# Designing a minibinder against an HNH nuclease domain-containing protein

The target is an HNH nuclease domain-containing protein from Roseobacteraceae.

Target sequence: MSVSEAKIKRFIGWAEGQGGESVPLTNEYEIARIKHKGGTFVLYVNKKGGLSFSDSAARRAWAAFLEGKAWPMNVRHKRSKTEAKVARLRERDGDACFFCGDPFSLQNPPTLEHLLSIVHGGSNVIANLALACEPCNQEVGSMDVADKIKFRDQKRRSHDQLDRTA

Starting binder sequence: MIEKVEKVLKEYQKKPRPLEYLGDFLKKVEEIAKKMSKEEIREVIAKYKGRINQEEGGYVFFVYALKIVLEEKQ

All structures and binding effects described here are computed predictions, not experimental measurements.

## 1. Position 22

The first candidate changes L to I at position 22, in the binder's second helix, and predicted binding is essentially unchanged. L22 rests against target V145 and I149, whereas the isomeric I22 keeps only I149. The starting design remains the incumbent, the best design so far.

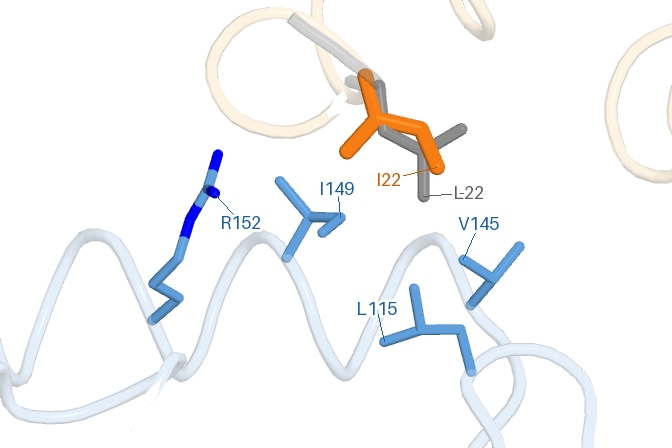
L to I at position 22, with the old side chain gray, the new one orange and target L115, V145, I149 and R152 blue. Dashes in these pictures mark polar contacts in a single prediction; the discussion ignores those that don't recur across predictions.

## 2. Positions 55 and 60

Combining E to S at position 55 with V to T at position 60 leaves the ranking about level. Binder loop residue 55 loses its salt bridge to target R88 but keeps its backbone hydrogen bond with A127. In the binder's fourth helix, residue 60 only grazes the target either way. Neither replacement is kept.

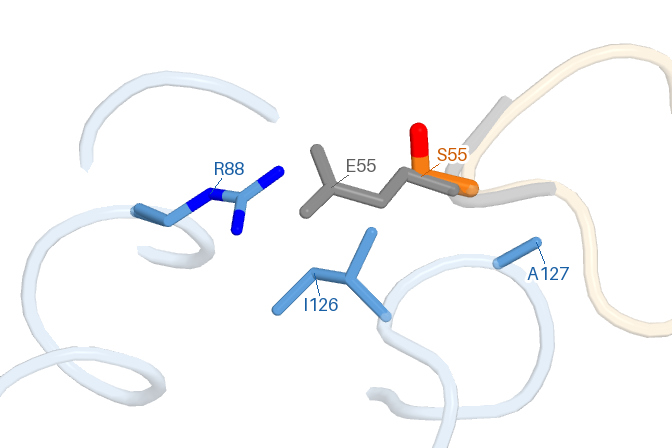
E to S at position 55, with target R88, I126 and A127.

## 3. Position 19

With L to Q at position 19, in the second helix, predicted binding holds steady. L19 lies against target R92, F98 and L115, and its backbone hydrogen-bonds to R152. Q19 retains only R92 but adds a hydrogen bond to the target's A127 backbone, which may offset the lost nonpolar contact. The incumbent stands.

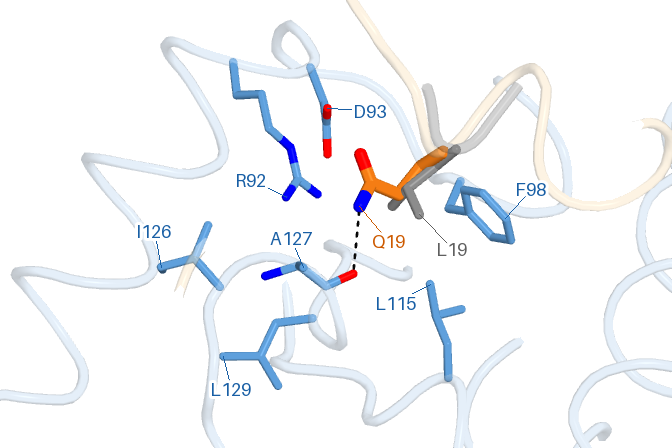
L to Q at position 19, with target R92, F98, L115 and A127.

## 4. Position 53

Changing N to L at position 53 makes little difference to predicted binding. Both loop residues merely brush target S123 and V125, so a hydrophobic side chain probably finds little surface to bury. N53 stays.

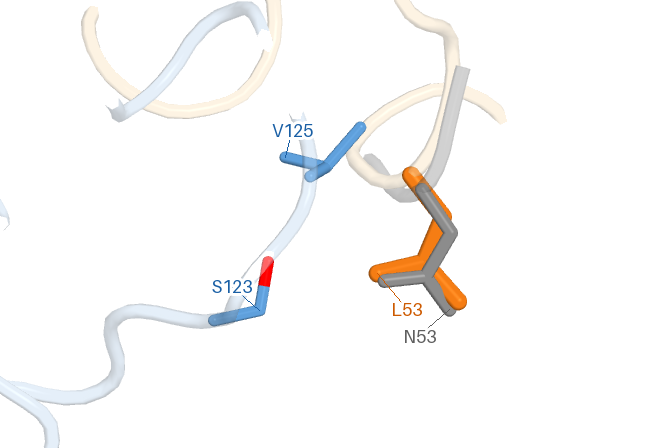
N to L at position 53, with target S123 and V125.

## 5. Position 17

The candidate with R to V at position 17 ranks alongside the incumbent. R17 reaches from a loop to touch target D93 and hydrogen-bond to its backbone, while the short valine makes no lasting contact. Those interactions appear dispensable, but the replacement is not adopted.

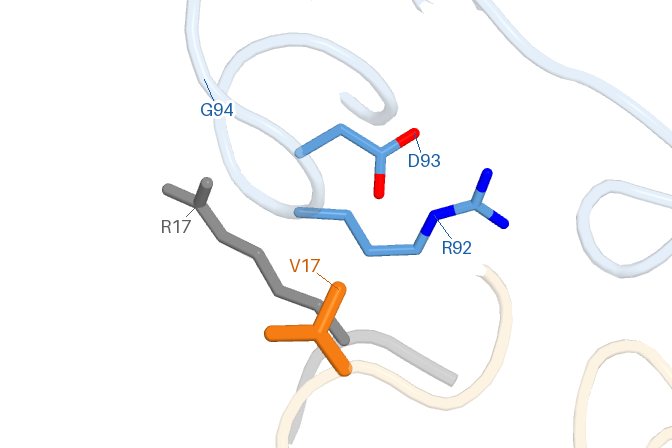
R to V at position 17, with target R92, D93 and G94.

## 6. Positions 19 and 26

Pairing L to F at position 19 with L to M at position 26 is predicted to weaken binding. F19 still meets target R92, F98 and L115 but loses the backbone hydrogen bond to R152. M26, in the same helix, touches target V145 as leucine does. Binder E55 also loses its backbone bond with target A127. This candidate cannot separate the two replacements' effects, and both are dropped.

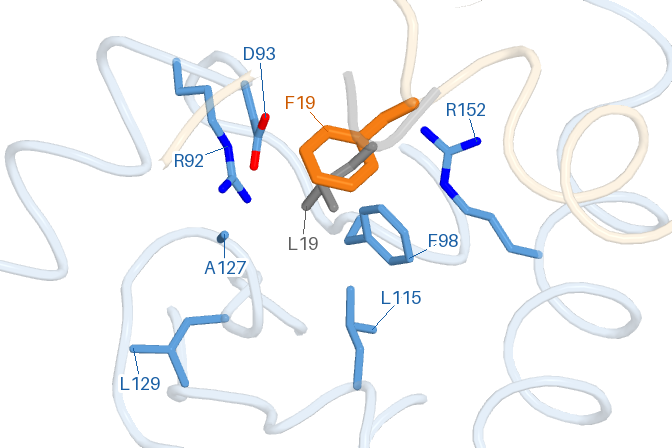
L to F at position 19, with target R92, F98, L115 and R152.

## 7. Position 61

After a change of F to D at position 61, predicted binding is greatly reduced. F61 projects from the fourth helix onto target L115, L116, A127 and N128. The candidate cannot be placed reliably on the target, so its contacts are unknown. A likely cause is the cost of burying a charge against a largely nonpolar patch. F61 stays.

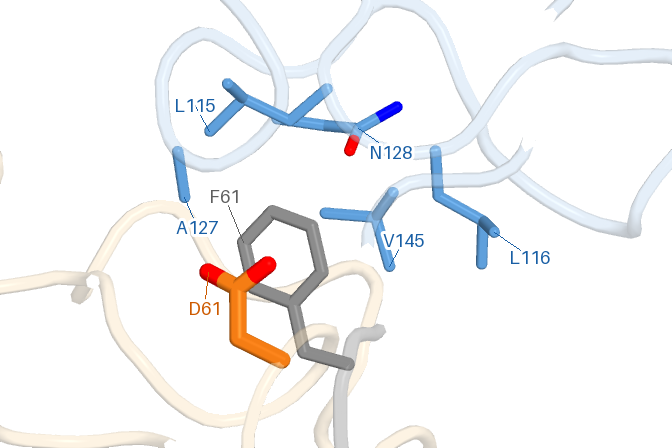
F to D at position 61, with target L115, L116, A127 and N128.

## 8. Position 64

The candidate carrying Y to T at position 64 is predicted to bind more weakly. Y64, also in the fourth helix, spans target L116, H120 and V145 and hydrogen-bonds to D144. Threonine keeps only L116, presumably because it is too short to cover that surface or bring its hydroxyl to D144. Y64 is retained.

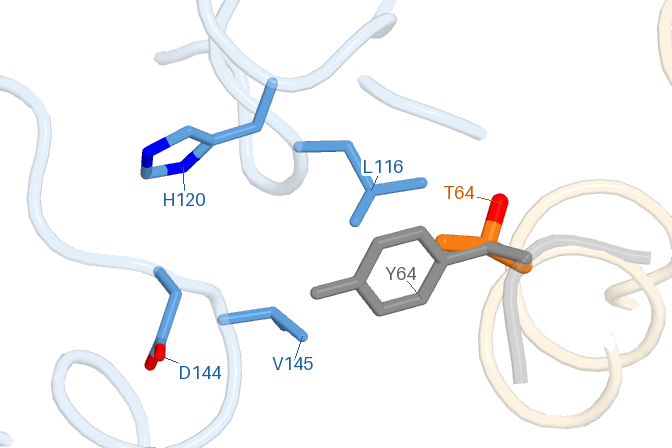
Y to T at position 64, with target L116, H120, D144 and V145.

## 9. Position 19

On its own, L to F at position 19 ranks lower than the incumbent. The ring keeps leucine's contacts and adds target L129 and A130, so the contacts do not explain the decline. A bulky, rigid ring may fit less comfortably than leucine or glutamine. The replacement is discarded.

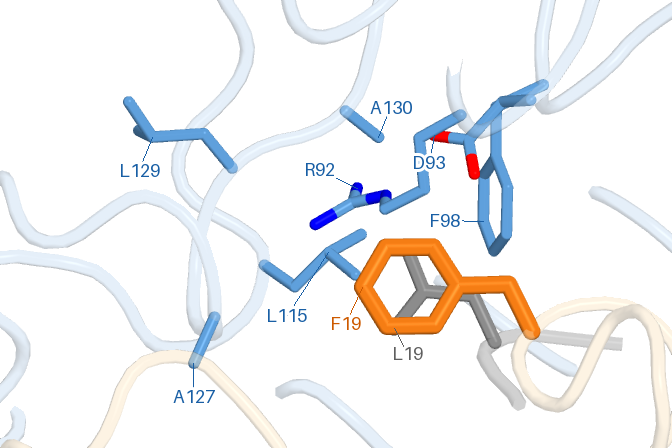
L to F at position 19, with target R92, F98, L115, L129 and A130.

## 10. Position 55

Made alone, E to S at position 55 leaves predicted binding about the same. A hydrogen bond to target R88 takes the place of the salt bridge, and the backbone bond with target A127 persists. The charge therefore seems unnecessary in this design. The incumbent keeps E55.

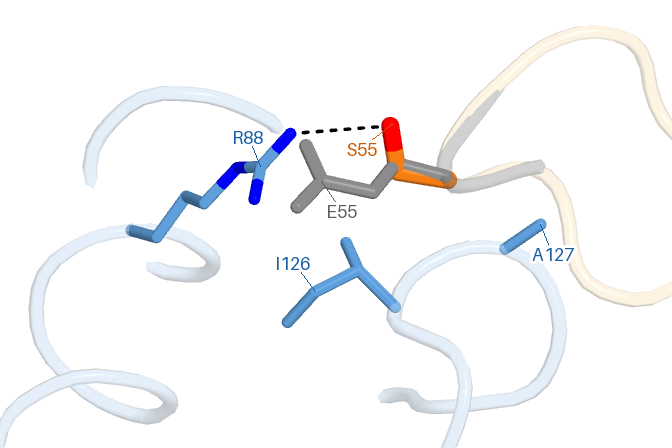
E to S at position 55, with target R88, I126 and A127.

## 11. Position 24

Changing D to E at position 24 is predicted to strengthen binding. Neither residue touches the target consistently, and binder E20 loses its salt bridge to target R152, so the contacts offer no explanation. Glutamate generally suits helices better than aspartate and may steady the second helix. This candidate becomes the incumbent.

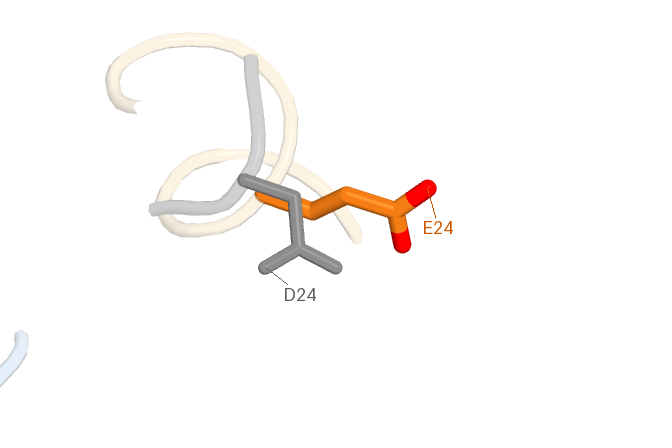
D to E at position 24, with no target residue near enough to be drawn.

## 12. Positions 53 and 61

With N to H at position 53 and F to L at position 61, predicted binding is improved. H53 only skims target V125. L61 remains hydrophobic but, of phenylalanine's partners, keeps just target L115. Elsewhere, binder P18 gains contact with target R92, binder L22 meets target L115, and binder E55 adds a backbone hydrogen bond with target I126. The interface may be settling differently, although neither replacement can be credited alone. Both join E24 in the new incumbent.

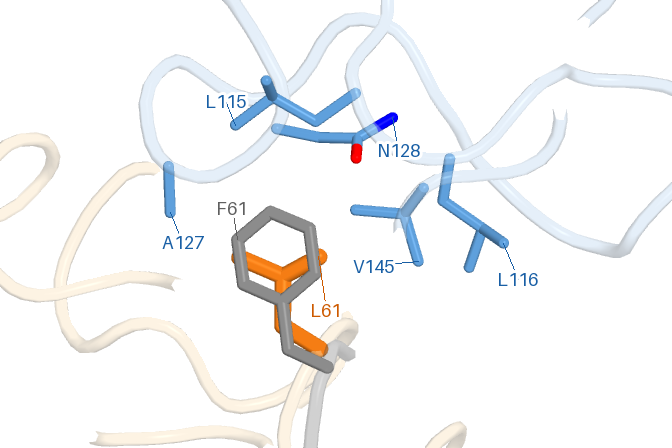
F to L at position 61, with target L115, L116, A127 and N128.

## 13. Position 55

The candidate with E to A at position 55 ranks far lower. In the current incumbent, E55 forms a salt bridge with target K85, lies along V125 and I126, and hydrogen-bonds to the backbones of I126 and A127. Alanine preserves only the A127 bond, and binder E56 loses contact with target I126. Serine's milder effect may reflect its hydroxyl, or the smaller role of position 55 in the starting design. E55 stays.

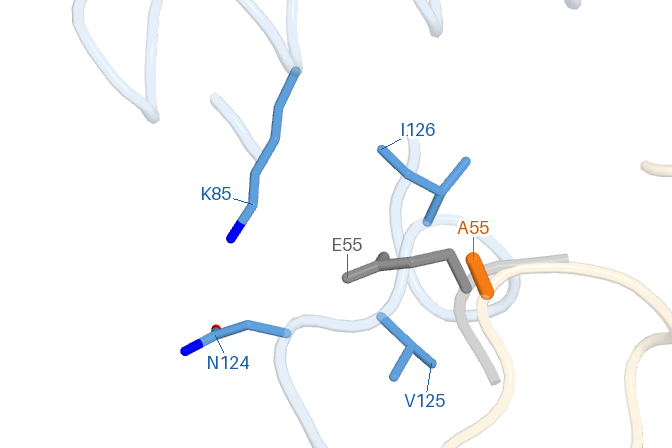
E to A at position 55, with target K85, V125 and I126.

## 14. Positions 19 and 22

Together, L to F at position 19 and L to I at position 22 are predicted to weaken binding sharply. F19 gains target A127 and L129 but gives up D93 and the backbone bond to R152, while I22 loses target L115. The earlier single replacements cast suspicion on phenylalanine, though isoleucine may also carry a cost in this incumbent. Neither is kept.

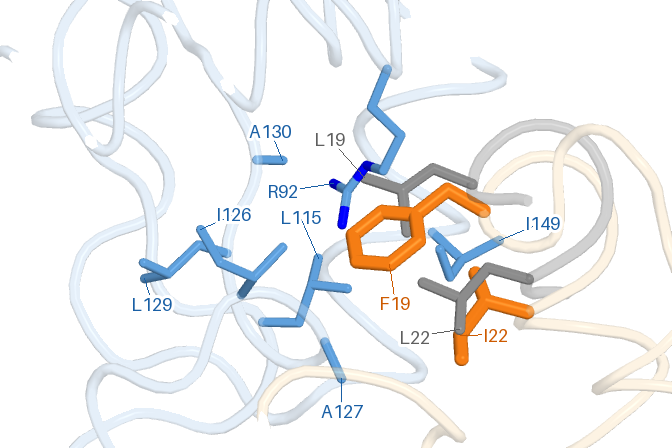
L to F at position 19 and L to I at position 22, with target R92, L115, A127, L129 and I149.

## 15. Position 8

Predicted binding is effectively unchanged by V to A at position 8. This site in the first helix has no persistent target contact with either side chain, which fits the neutral result. The incumbent stands.

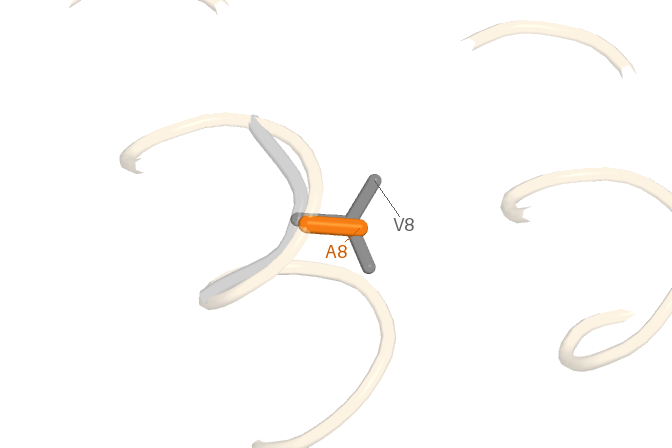
V to A at position 8, with no target residue near enough to be drawn.

## 16. Position 60

A change of V to P at position 60 ranks about even with the incumbent. Contact shifts from target N128 to A127, and binder L61 picks up target L116. Proline often disrupts helices, yet it appears tolerated here. V60 is retained.

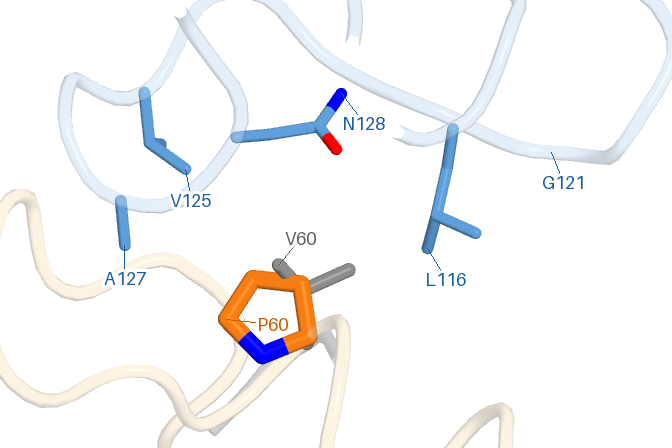
V to P at position 60, with target L116, A127 and N128.

## 17. Position 58

The candidate with G to F at position 58 is predicted to bind more tightly. The loop glycine scarcely reaches target A127, whereas phenylalanine presses against both A127 and R92. The ring plausibly fills unused space, where a methyl group and a long arginine side chain make suitable partners. Binder R17 also shifts its hydrogen bonding from the backbone of target D93 to those of E91 and R92. This candidate becomes the incumbent.

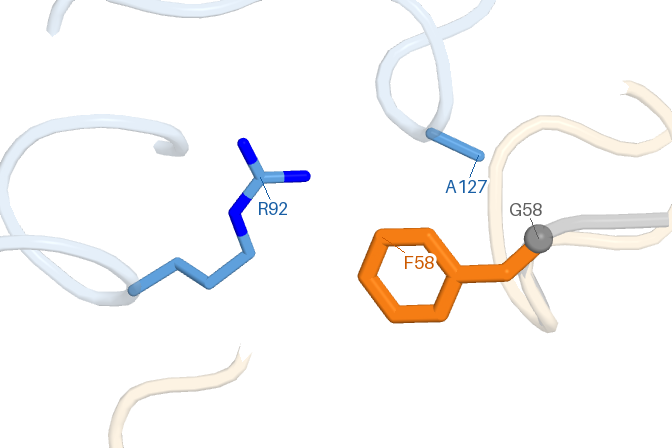
G to F at position 58, with target R92 and A127.

## The final design and what the target favors

The best design overall is candidate 17, which ranks far higher than the start and has a confidently predicted interface. It carries D to E at position 24, N to H at position 53, G to F at position 58 and F to L at position 61.

Final binder sequence: MIEKVEKVLKEYQKKPRPLEYLGEFLKKVEEIAKKMSKEEIREVIAKYKGRIHQEEGFYVLFVYALKIVLEEKQ

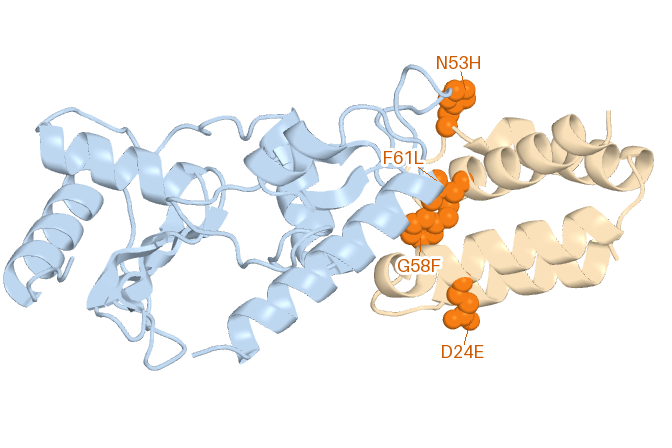
The final complex, with the target pale blue, the binder pale orange and side chains that differ from the start as orange spheres.

The predictions favor a hydrophobic face built from the binder's second and fourth helices. Binder L19 sits against target R92, D93, F98 and A130, while binder L22, L26, L61 and Y64 together cover target L115, L116, V145 and I149. Position 19 suits a medium-sized side chain, position 61 a nonpolar one, and position 64 one with the reach of tyrosine. Away from the interface, glutamate is preferred to aspartate at position 24.

In the binder's loop, the predictions favor an aromatic ring at position 58 and a glutamate at position 55 that lies along target V125 to A127 and bonds to the backbone there. Binder E20 and E56 add salt bridges to target R156 and R88, respectively, although neither position is varied.

The choices to avoid, according to the predictions, are phenylalanine at position 19, aspartate at position 61, threonine at position 64 and, once the loop lies closely against the target, alanine at position 55.